# Reshaping a nanobody's loops against a T9SS sorting domain

A valine, set in a β-strand between a tyrosine and a leucine, is a useful landmark on this target, a T9SS type A sorting domain-containing protein from Flavobacteriaceae.

Target sequence: MKILYLTAFLLVSLWSYGQEKPTAETGPSQEIPNFKLYPNPAYSDVVYITSDYNDTKIITVYDVLGEVVLRDRISTNSLNISRLVPGVYVLQVKERHKSMTRKLVVK

Starting nanobody: QVQLVESGGGSVQAGGSLRLSCAASGSTSNIVAMGWFRQAPGKEREGVAALNVLLGIPYYANSVKGRFTVSLDNAKNTVYLQMNSLKPEDTALYYCAARRLVGGDQLDESDFSYWGQGTQVTVSA

Co-folded model of the target and the binder:
Amino acid sequence: MKILYLTAFLLVSLWSYGQEKPTAETGPSQEIPNFKLYPNPAYSDVVYITSDYNDTKIITVYDVLGEVVLRDRISTNSLNISRLVPGVYVLQVKERHKSMTRKLVVK
Amino acid sequence: QVQLVESGGGSVQAGGSLRLSCAASGSTSNIVAMGWFRQAPGKEREGVAALNVLLGIPYYANSVKGRFTVSLDNAKNTVYLQMNSLKPEDTALYYCAARRLVGGDQLDESDFSYWGQGTQVTVSA
Repeated sequence: MKILYLTAFLLVSLWSYGQEKPTAETGPSQEIPNFKLYPNPAYSDVVYITSDYNDTKIITVYDVLGEVVLRDRISTNSLNISRLVPGVYVLQVKERHKSMTRKLVVK
Repeated sequence: QVQLVESGGGSVQAGGSLRLSCAASGSTSNIVAMGWFRQAPGKEREGVAALNVLLGIPYYANSVKGRFTVSLDNAKNTVYLQMNSLKPEDTALYYCAARRLVGGDQLDESDFSYWGQGTQVTVSA
């Protein structure tokens, strides 16, 4: 069993042992407001990701095995997916300490 | 904020079958996968099966492949573990668990954030 990083865990000591690595969310919503991902299915090399913040986003795309196949940081609302072969993926977006997870279908 | 309640455990003879259920309630919108872990007396807890609820893709420990099937009923927020051809070695306390993390080993318990209390499965020779 891996040892927890207690020095980085001062704020998570309340949740140690078998507790979740990220702390329980009891405050404001952890979802990105008015999140949109389109088009989905994607038929070309670009998809658009927008929100009420429309701020810098960290994008991680995982394949069906859970392996990262695309990682990007976008300051615009367009994500280049030209490296993704047709298939289904899990897309995770982080923006301003909030996150959103979606199925992405590439055709 | 997510509660998991297992049911369906019990005693069965070797070769028999059981179906475990795990009902999820609360704030489930960011759950990516649900799965099953088990702990036999004197052993460490181990991953058994998991289901990515977004993709519908199951993952199994080698020891249960071909015998166990994980499935989901979205209408009831309930994941099932169908256990067939049970062996005495399958005797354990079975836990339901849920995760928000997407990547990594799908059966690594450290990546699961929410846990049920467990349901006992006993398989007699």

The structures and binding effects described here may be plausible, but all were computed and none measured. Numbering is sequential along each chain, with no antibody scheme. Each round mutated the template, the best design so far, beginning with a nanobody that had no reliable docked position.

## Round 1: S113→R

With the binder undocked, S113 in CDR3 had no assignable partner. Predicted binding stayed about level. The arginine variant did not settle on the target either, and the template stood.

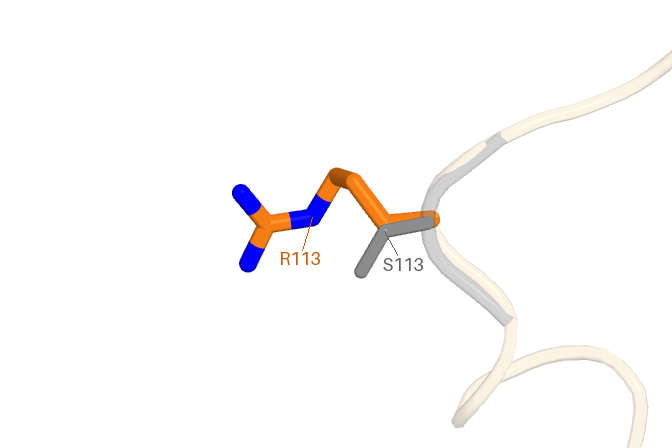
S113→R with the old binder overlaid on the new pose; old side chains are gray, new ones orange and target residues blue, though none is near enough to draw here. The close-ups each come from a single predicted structure, whose polar contacts are dashed; the text follows the consensus of the predictions, so the two can differ.

## Round 2: I57→G + R100→F

Neither I57 in CDR2 nor R100 in CDR3 had defined contacts. We expected this variant to bind more weakly than the template. It remained undocked, leaving no contacts to explain why.

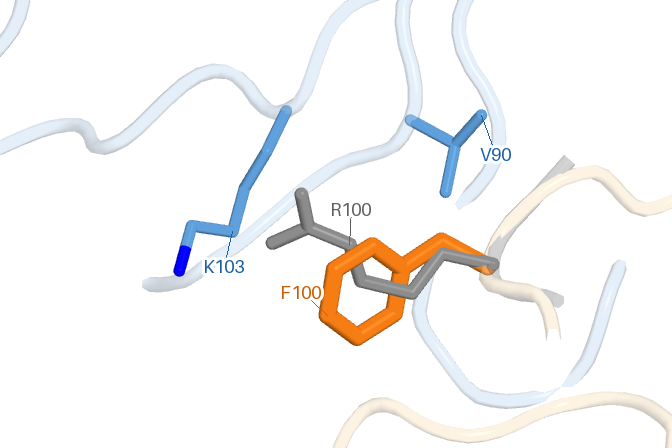
R100→F near target V90 and K103, with the old binder overlaid on the new pose.

## Round 3: L54→I + L101→E

These leucines, in CDR2 and CDR3 respectively, also lacked known partners. Modelled association was strongly favored, and both mutations entered the template. A credible complex appeared, with I54 lying against target V90, T101, R102 and K103, while E101 made no lasting contact. The β-branched isoleucine may fit that strand surface better, though the pair was not separated.

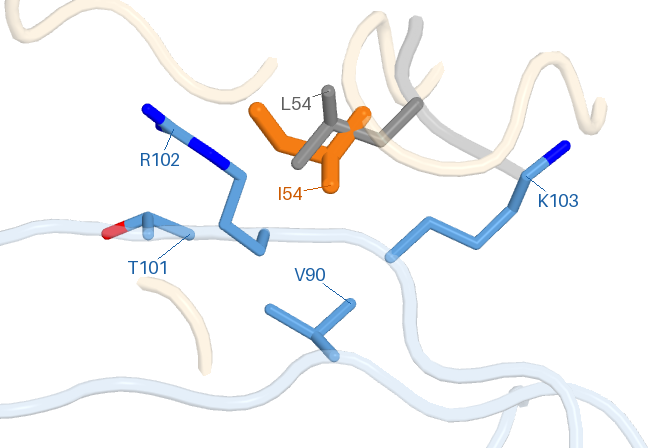
L54→I beside target V90, T101, R102 and K103.

## Round 4: I54→K + L55→Q + Y59→R

In CDR2, I54 held its strand patch, L55 rested on target V64, Y89, V90 and K103, and Y59 hydrogen-bonded to the backbone of target V64. The model estimated a large drop in binding. No dependable pose survived, plausibly because polar and charged groups replaced greasy ones beside the target's valines and basic residues.

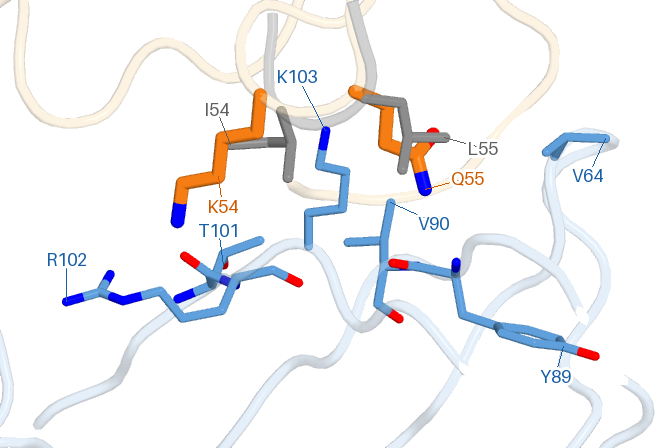
L55→Q and I54→K overlaid on the earlier pose, with target V64, Y89, V90, T101, R102 and K103.

## Round 5: G104→T + D105→N + S113→A

In CDR3, G104 made a backbone-to-backbone hydrogen bond with target G66, while D105 and S113 had no stable contacts. The trio was a predicted upgrade and was carried forward. T104 now leaned on target G66 and E67. The pose shifted: binder V102 left target V90, but in CDR1, S29 gained a hydrogen bond to target E31 and N30 bonded to the side chain and backbone of target S99. Removing an acid on a loop near target E67 may also have helped; no single mutation could be credited.

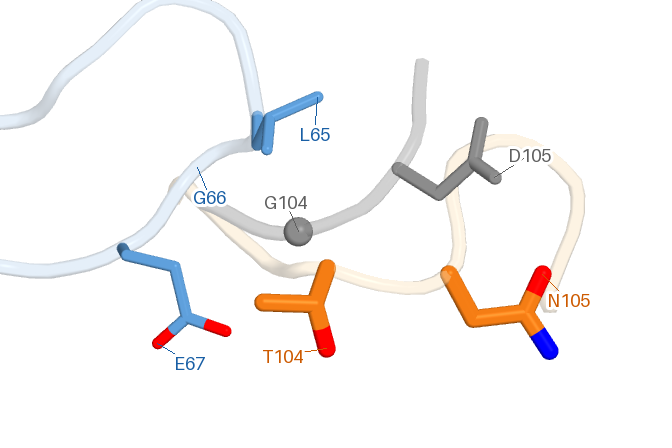
G104→T and D105→N near target L65, G66 and E67.

## Round 6: R100→F

Binder R100 formed a salt bridge with target E25 and a backbone hydrogen bond to target Q92. Computed binding held about steady, so arginine stayed. Phenylalanine kept the backbone bond and met target P28, suggesting that the salt bridge was dispensable or offset by the new packing.

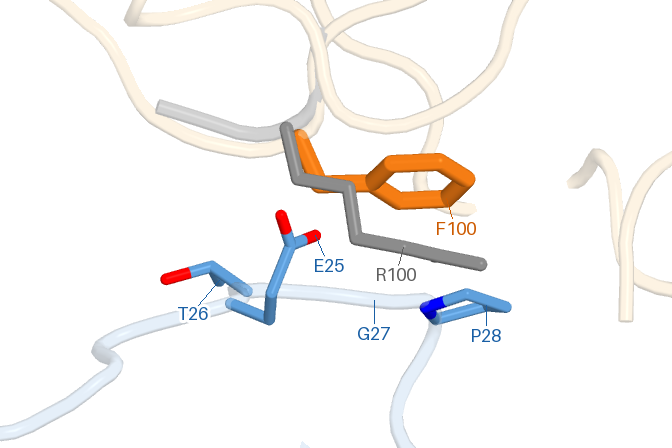
R100→F with target E25, T26, G27 and P28.

## Round 7: I54→M

Binder I54 sat against target V90, T101 and K103. We expected weaker binding from the methionine variant. M54 touched target T101 and R102 but gave up V90 and K103, and in the shifted pose binder S29 lost its packing on target E31. Hydrophobicity alone was apparently insufficient; shape seemed to matter.

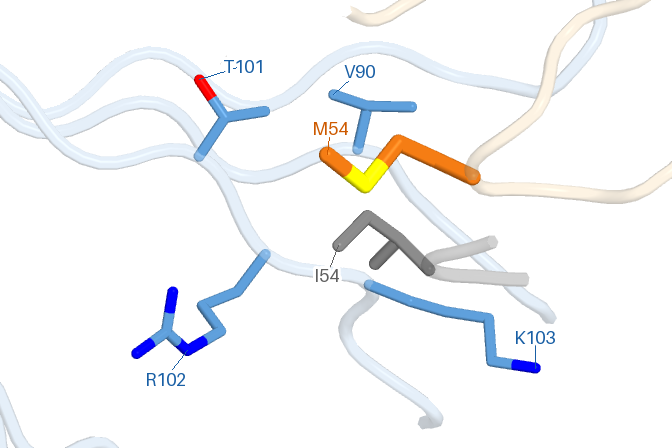
I54→M beside target V90, T101, R102 and K103.

## Round 8: I54→L + Y59→N + R100→S

These mutations replaced the binder's I54 on the strands, Y59 at the target V64 backbone, and R100 at target E25 and Q92. Association was heavily disfavored in the prediction, and docking became uncertain. Leucine at 54 had also accompanied the undocked start, but the shorter residues at 59 and 100 could equally have contributed.

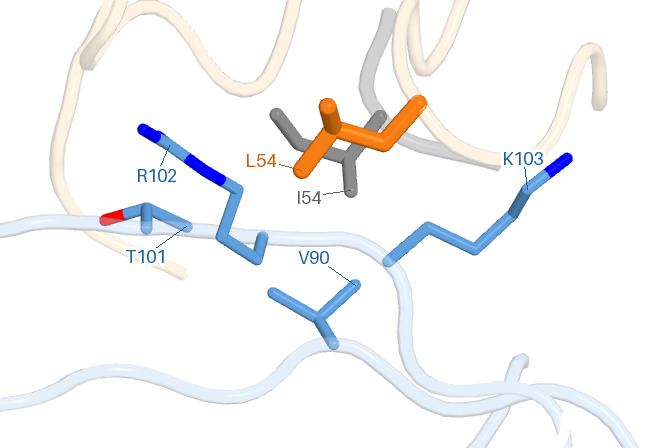
I54→L with target V90, T101, R102 and K103.

## Round 9: G103→V

Binder G103 in CDR3 only grazed target L65 and G66. The model estimated that valine boosted binding, and it joined the template. Contact remained just as marginal, so packing did not explain the gain; a compact branched residue may have steadied the loop.

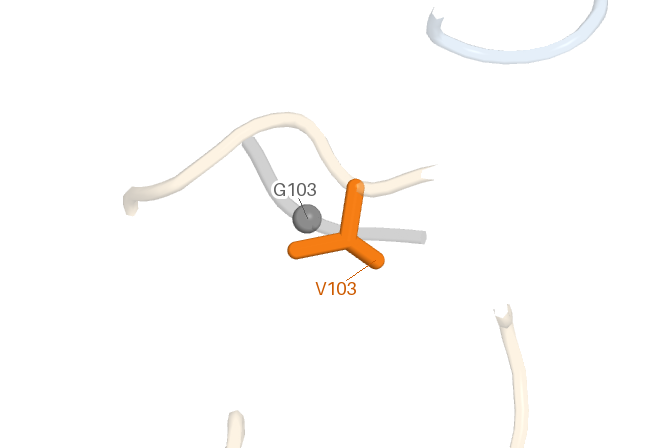
G103→V, with no target residue near enough to draw.

## Round 10: N30→R

Binder N30 hydrogen-bonded to both the backbone and side chains of target S99 and T101. Arginine was a predicted downgrade. It kept only a bond to S99, and as the pose moved, binder S27 left target E25 and R100 lost its bond to target Q92. Asparagine's short amide, both donor and acceptor, probably matched this strand better.

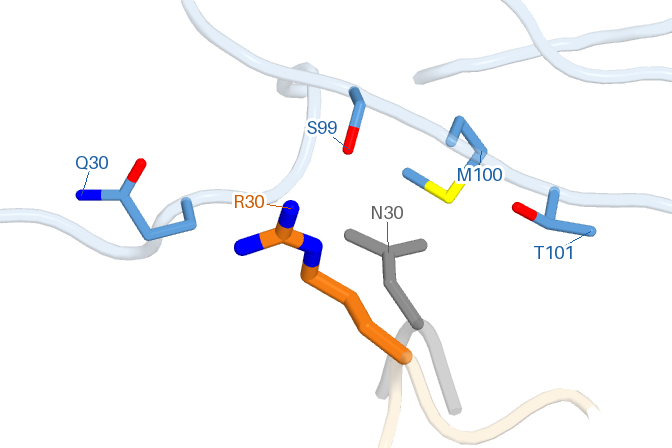
N30→R with target Q30, S99, M100 and T101.

## Round 11: G26→S + I54→K + T104→S

Binder G26 in CDR1 brushed target E25, I54 covered its strand patch, and T104 lay on target G66 and E67. Predicted binding worsened sharply, with no trustworthy pose. Lysine beside target K103 was again a suspect, although its effect was not isolated.

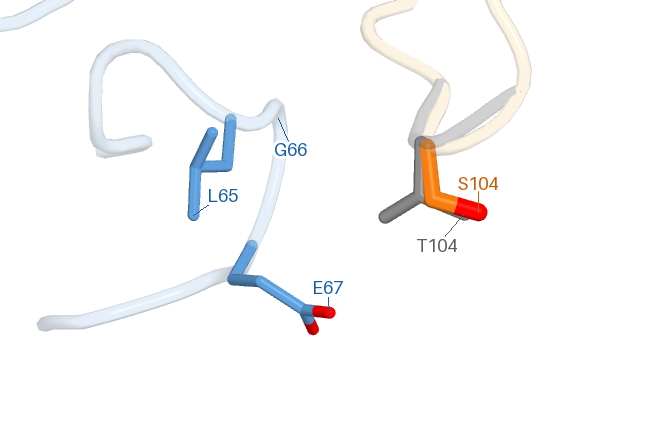
T104→S overlaid on the earlier pose, near target L65, G66 and E67.

## Round 12: N30→A + N52→T + V102→N

Binder N30 bonded to target S99 and T101, N52 in CDR2 skimmed target V90, and V102 nestled against target Y62, G66 and, once again, V90. We expected far weaker binding here. The complex became ill-defined, perhaps because alanine lacked the hydrogen-bonding amide while asparagine at 102 put one on a largely nonpolar patch.

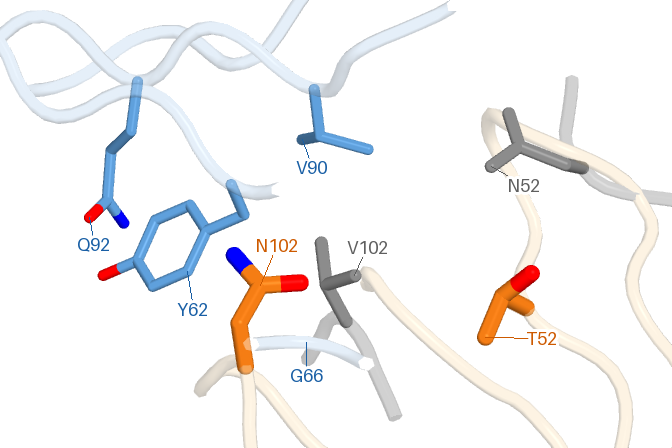
V102→N and N52→T with target Y62, G66, V90 and Q92.

## Round 13: G26→H + T104→Y

Binder G26 lay at the fringe of target E25, and T104 against target G66 and E67. Modelled association was strongly disfavored. H26 found no steady partner, Y104 merely skirted target L65 and E67, and the shifted pose separated binder S27 from target E25. Either ring may have been too bulky.

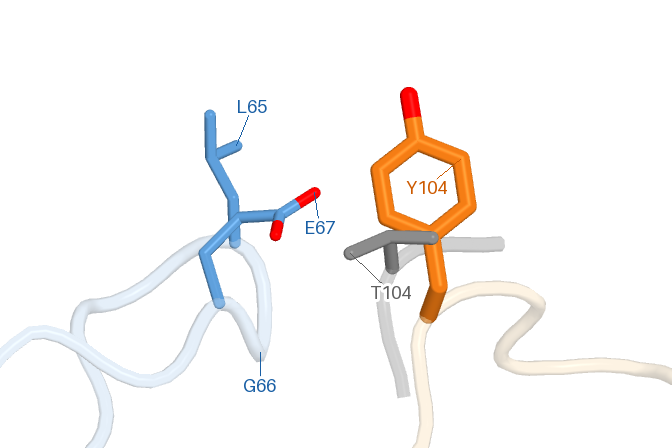
T104→Y near target L65, G66 and E67.

## Round 14: V103→Y

Binder V103 made only glancing contact with target L65 and G66. The model estimated that tyrosine diminished binding. The ring added no contact, and binder S27 again left target E25. The contacts explained little, though valine's edge over both glycine and tyrosine hinted at a preference in loop shape.

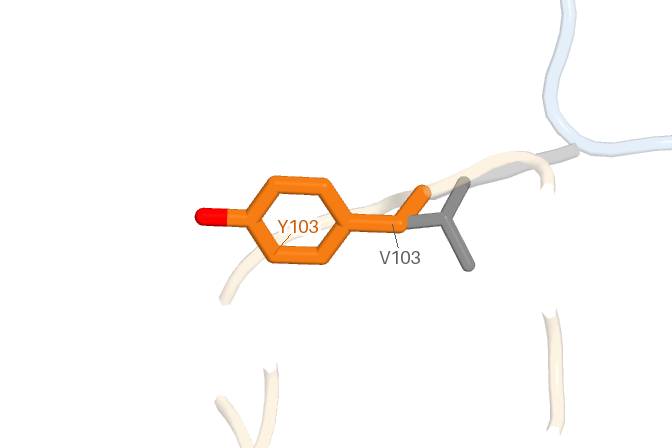
V103→Y, with no target residue close enough to show.

## Round 15: S29→H + V102→L

Binder S29 hydrogen-bonded to and rested on target E31, while V102 met target Y62, G66 and V90. The pair amounted to a major predicted downgrade. H29 touched target Q30 and E31 without the hydrogen bond, and L102 lost target G66. The pose shifted, costing binder N30 its bonds to the target backbone and S27 its contact with target E25. The larger side chains may have pushed CDR1 out of register.

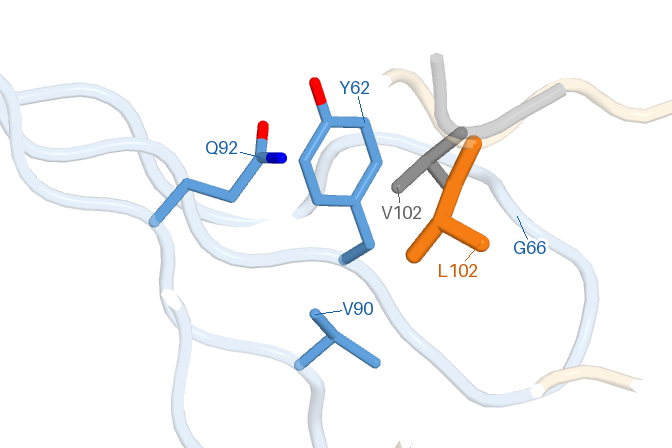
V102→L with target Y62, G66, V90 and Q92.

## Round 16: T28→M + S29→N + I54→Q

Binder T28 had no consistent partner, S29 bonded to target E31, and I54 lay on target V90, T101 and K103. Computed binding fell steeply, and the variant could not be placed reliably. Losing isoleucine's fit was a plausible cause, but the CDR1 mutations could have shared the blame.

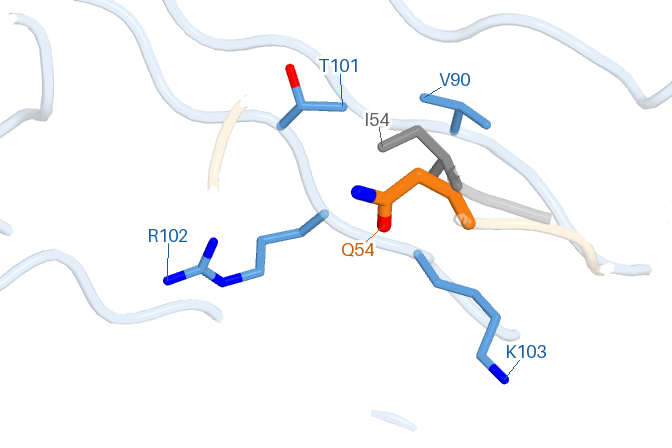
I54→Q with target V90, T101, R102 and K103.

## Round 17: L55→V

Binder L55 spanned target V64, V88, Y89, V90 and K103. We expected valine to bind more weakly. It reached only V88 and K103, and binder S27 lost target E25. The shorter side chain probably could not bridge the hydrophobic patch.

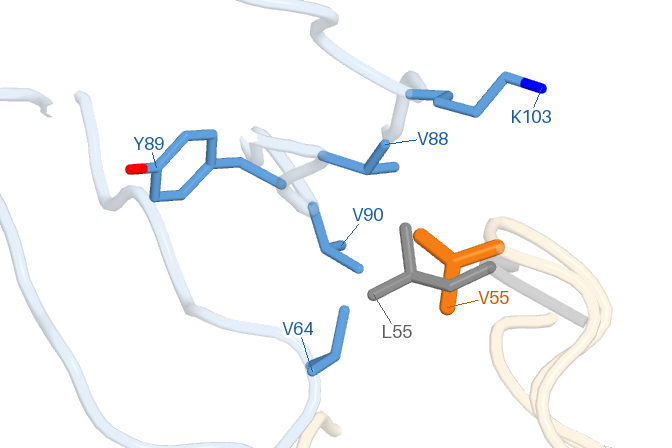
L55→V with target V64, V88, Y89, V90 and K103.

## The resulting design

The best design was the round 9 template, carrying L54→I + L101→E + G103→V + G104→T + D105→N + S113→A. It had a confidently modelled interface and far better predicted binding than the start.

Final sequence: QVQLVESGGGSVQAGGSLRLSCAASGSTSNIVAMGWFRQAPGKEREGVAALNVILGIPYYANSVKGRFTVSLDNAKNTVYLQMNSLKPEDTALYYCAARREVVTNQLDESDFAYWGQGTQVTVSA

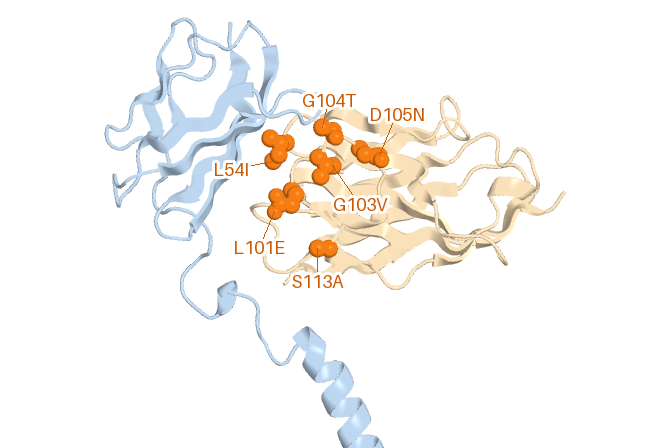
The whole final complex, with the target pale blue, the binder pale orange and side chains that differ from the start as orange spheres.

## What this target wants

The predictions favored closely fitted aliphatic side chains around target V90: isoleucine at binder position 54, leucine at 55 and, on less direct evidence, valine at 102. Binder I57 and Y59 flanked this core at target V64, by packing and hydrogen bonding respectively.

At the polar edge, they favored short hydrogen-bonding residues, chiefly binder N30 against target S99 and T101, with S29 at target E31 and S27 resting on target E25. In CDR3, β-branched V103 and T104 suited the approach to the target's L65–E67 loop. Position 100 reached target Q92 through its backbone and accepted arginine or phenylalanine.

The models argued against replacing binder I54, shortening L55, putting arginine at 30 or placing tyrosine at 103. Polar residues in the hydrophobic core and bulkier ones at 26, 29, 102 or 104 also looked risky, though these were tested only in combination.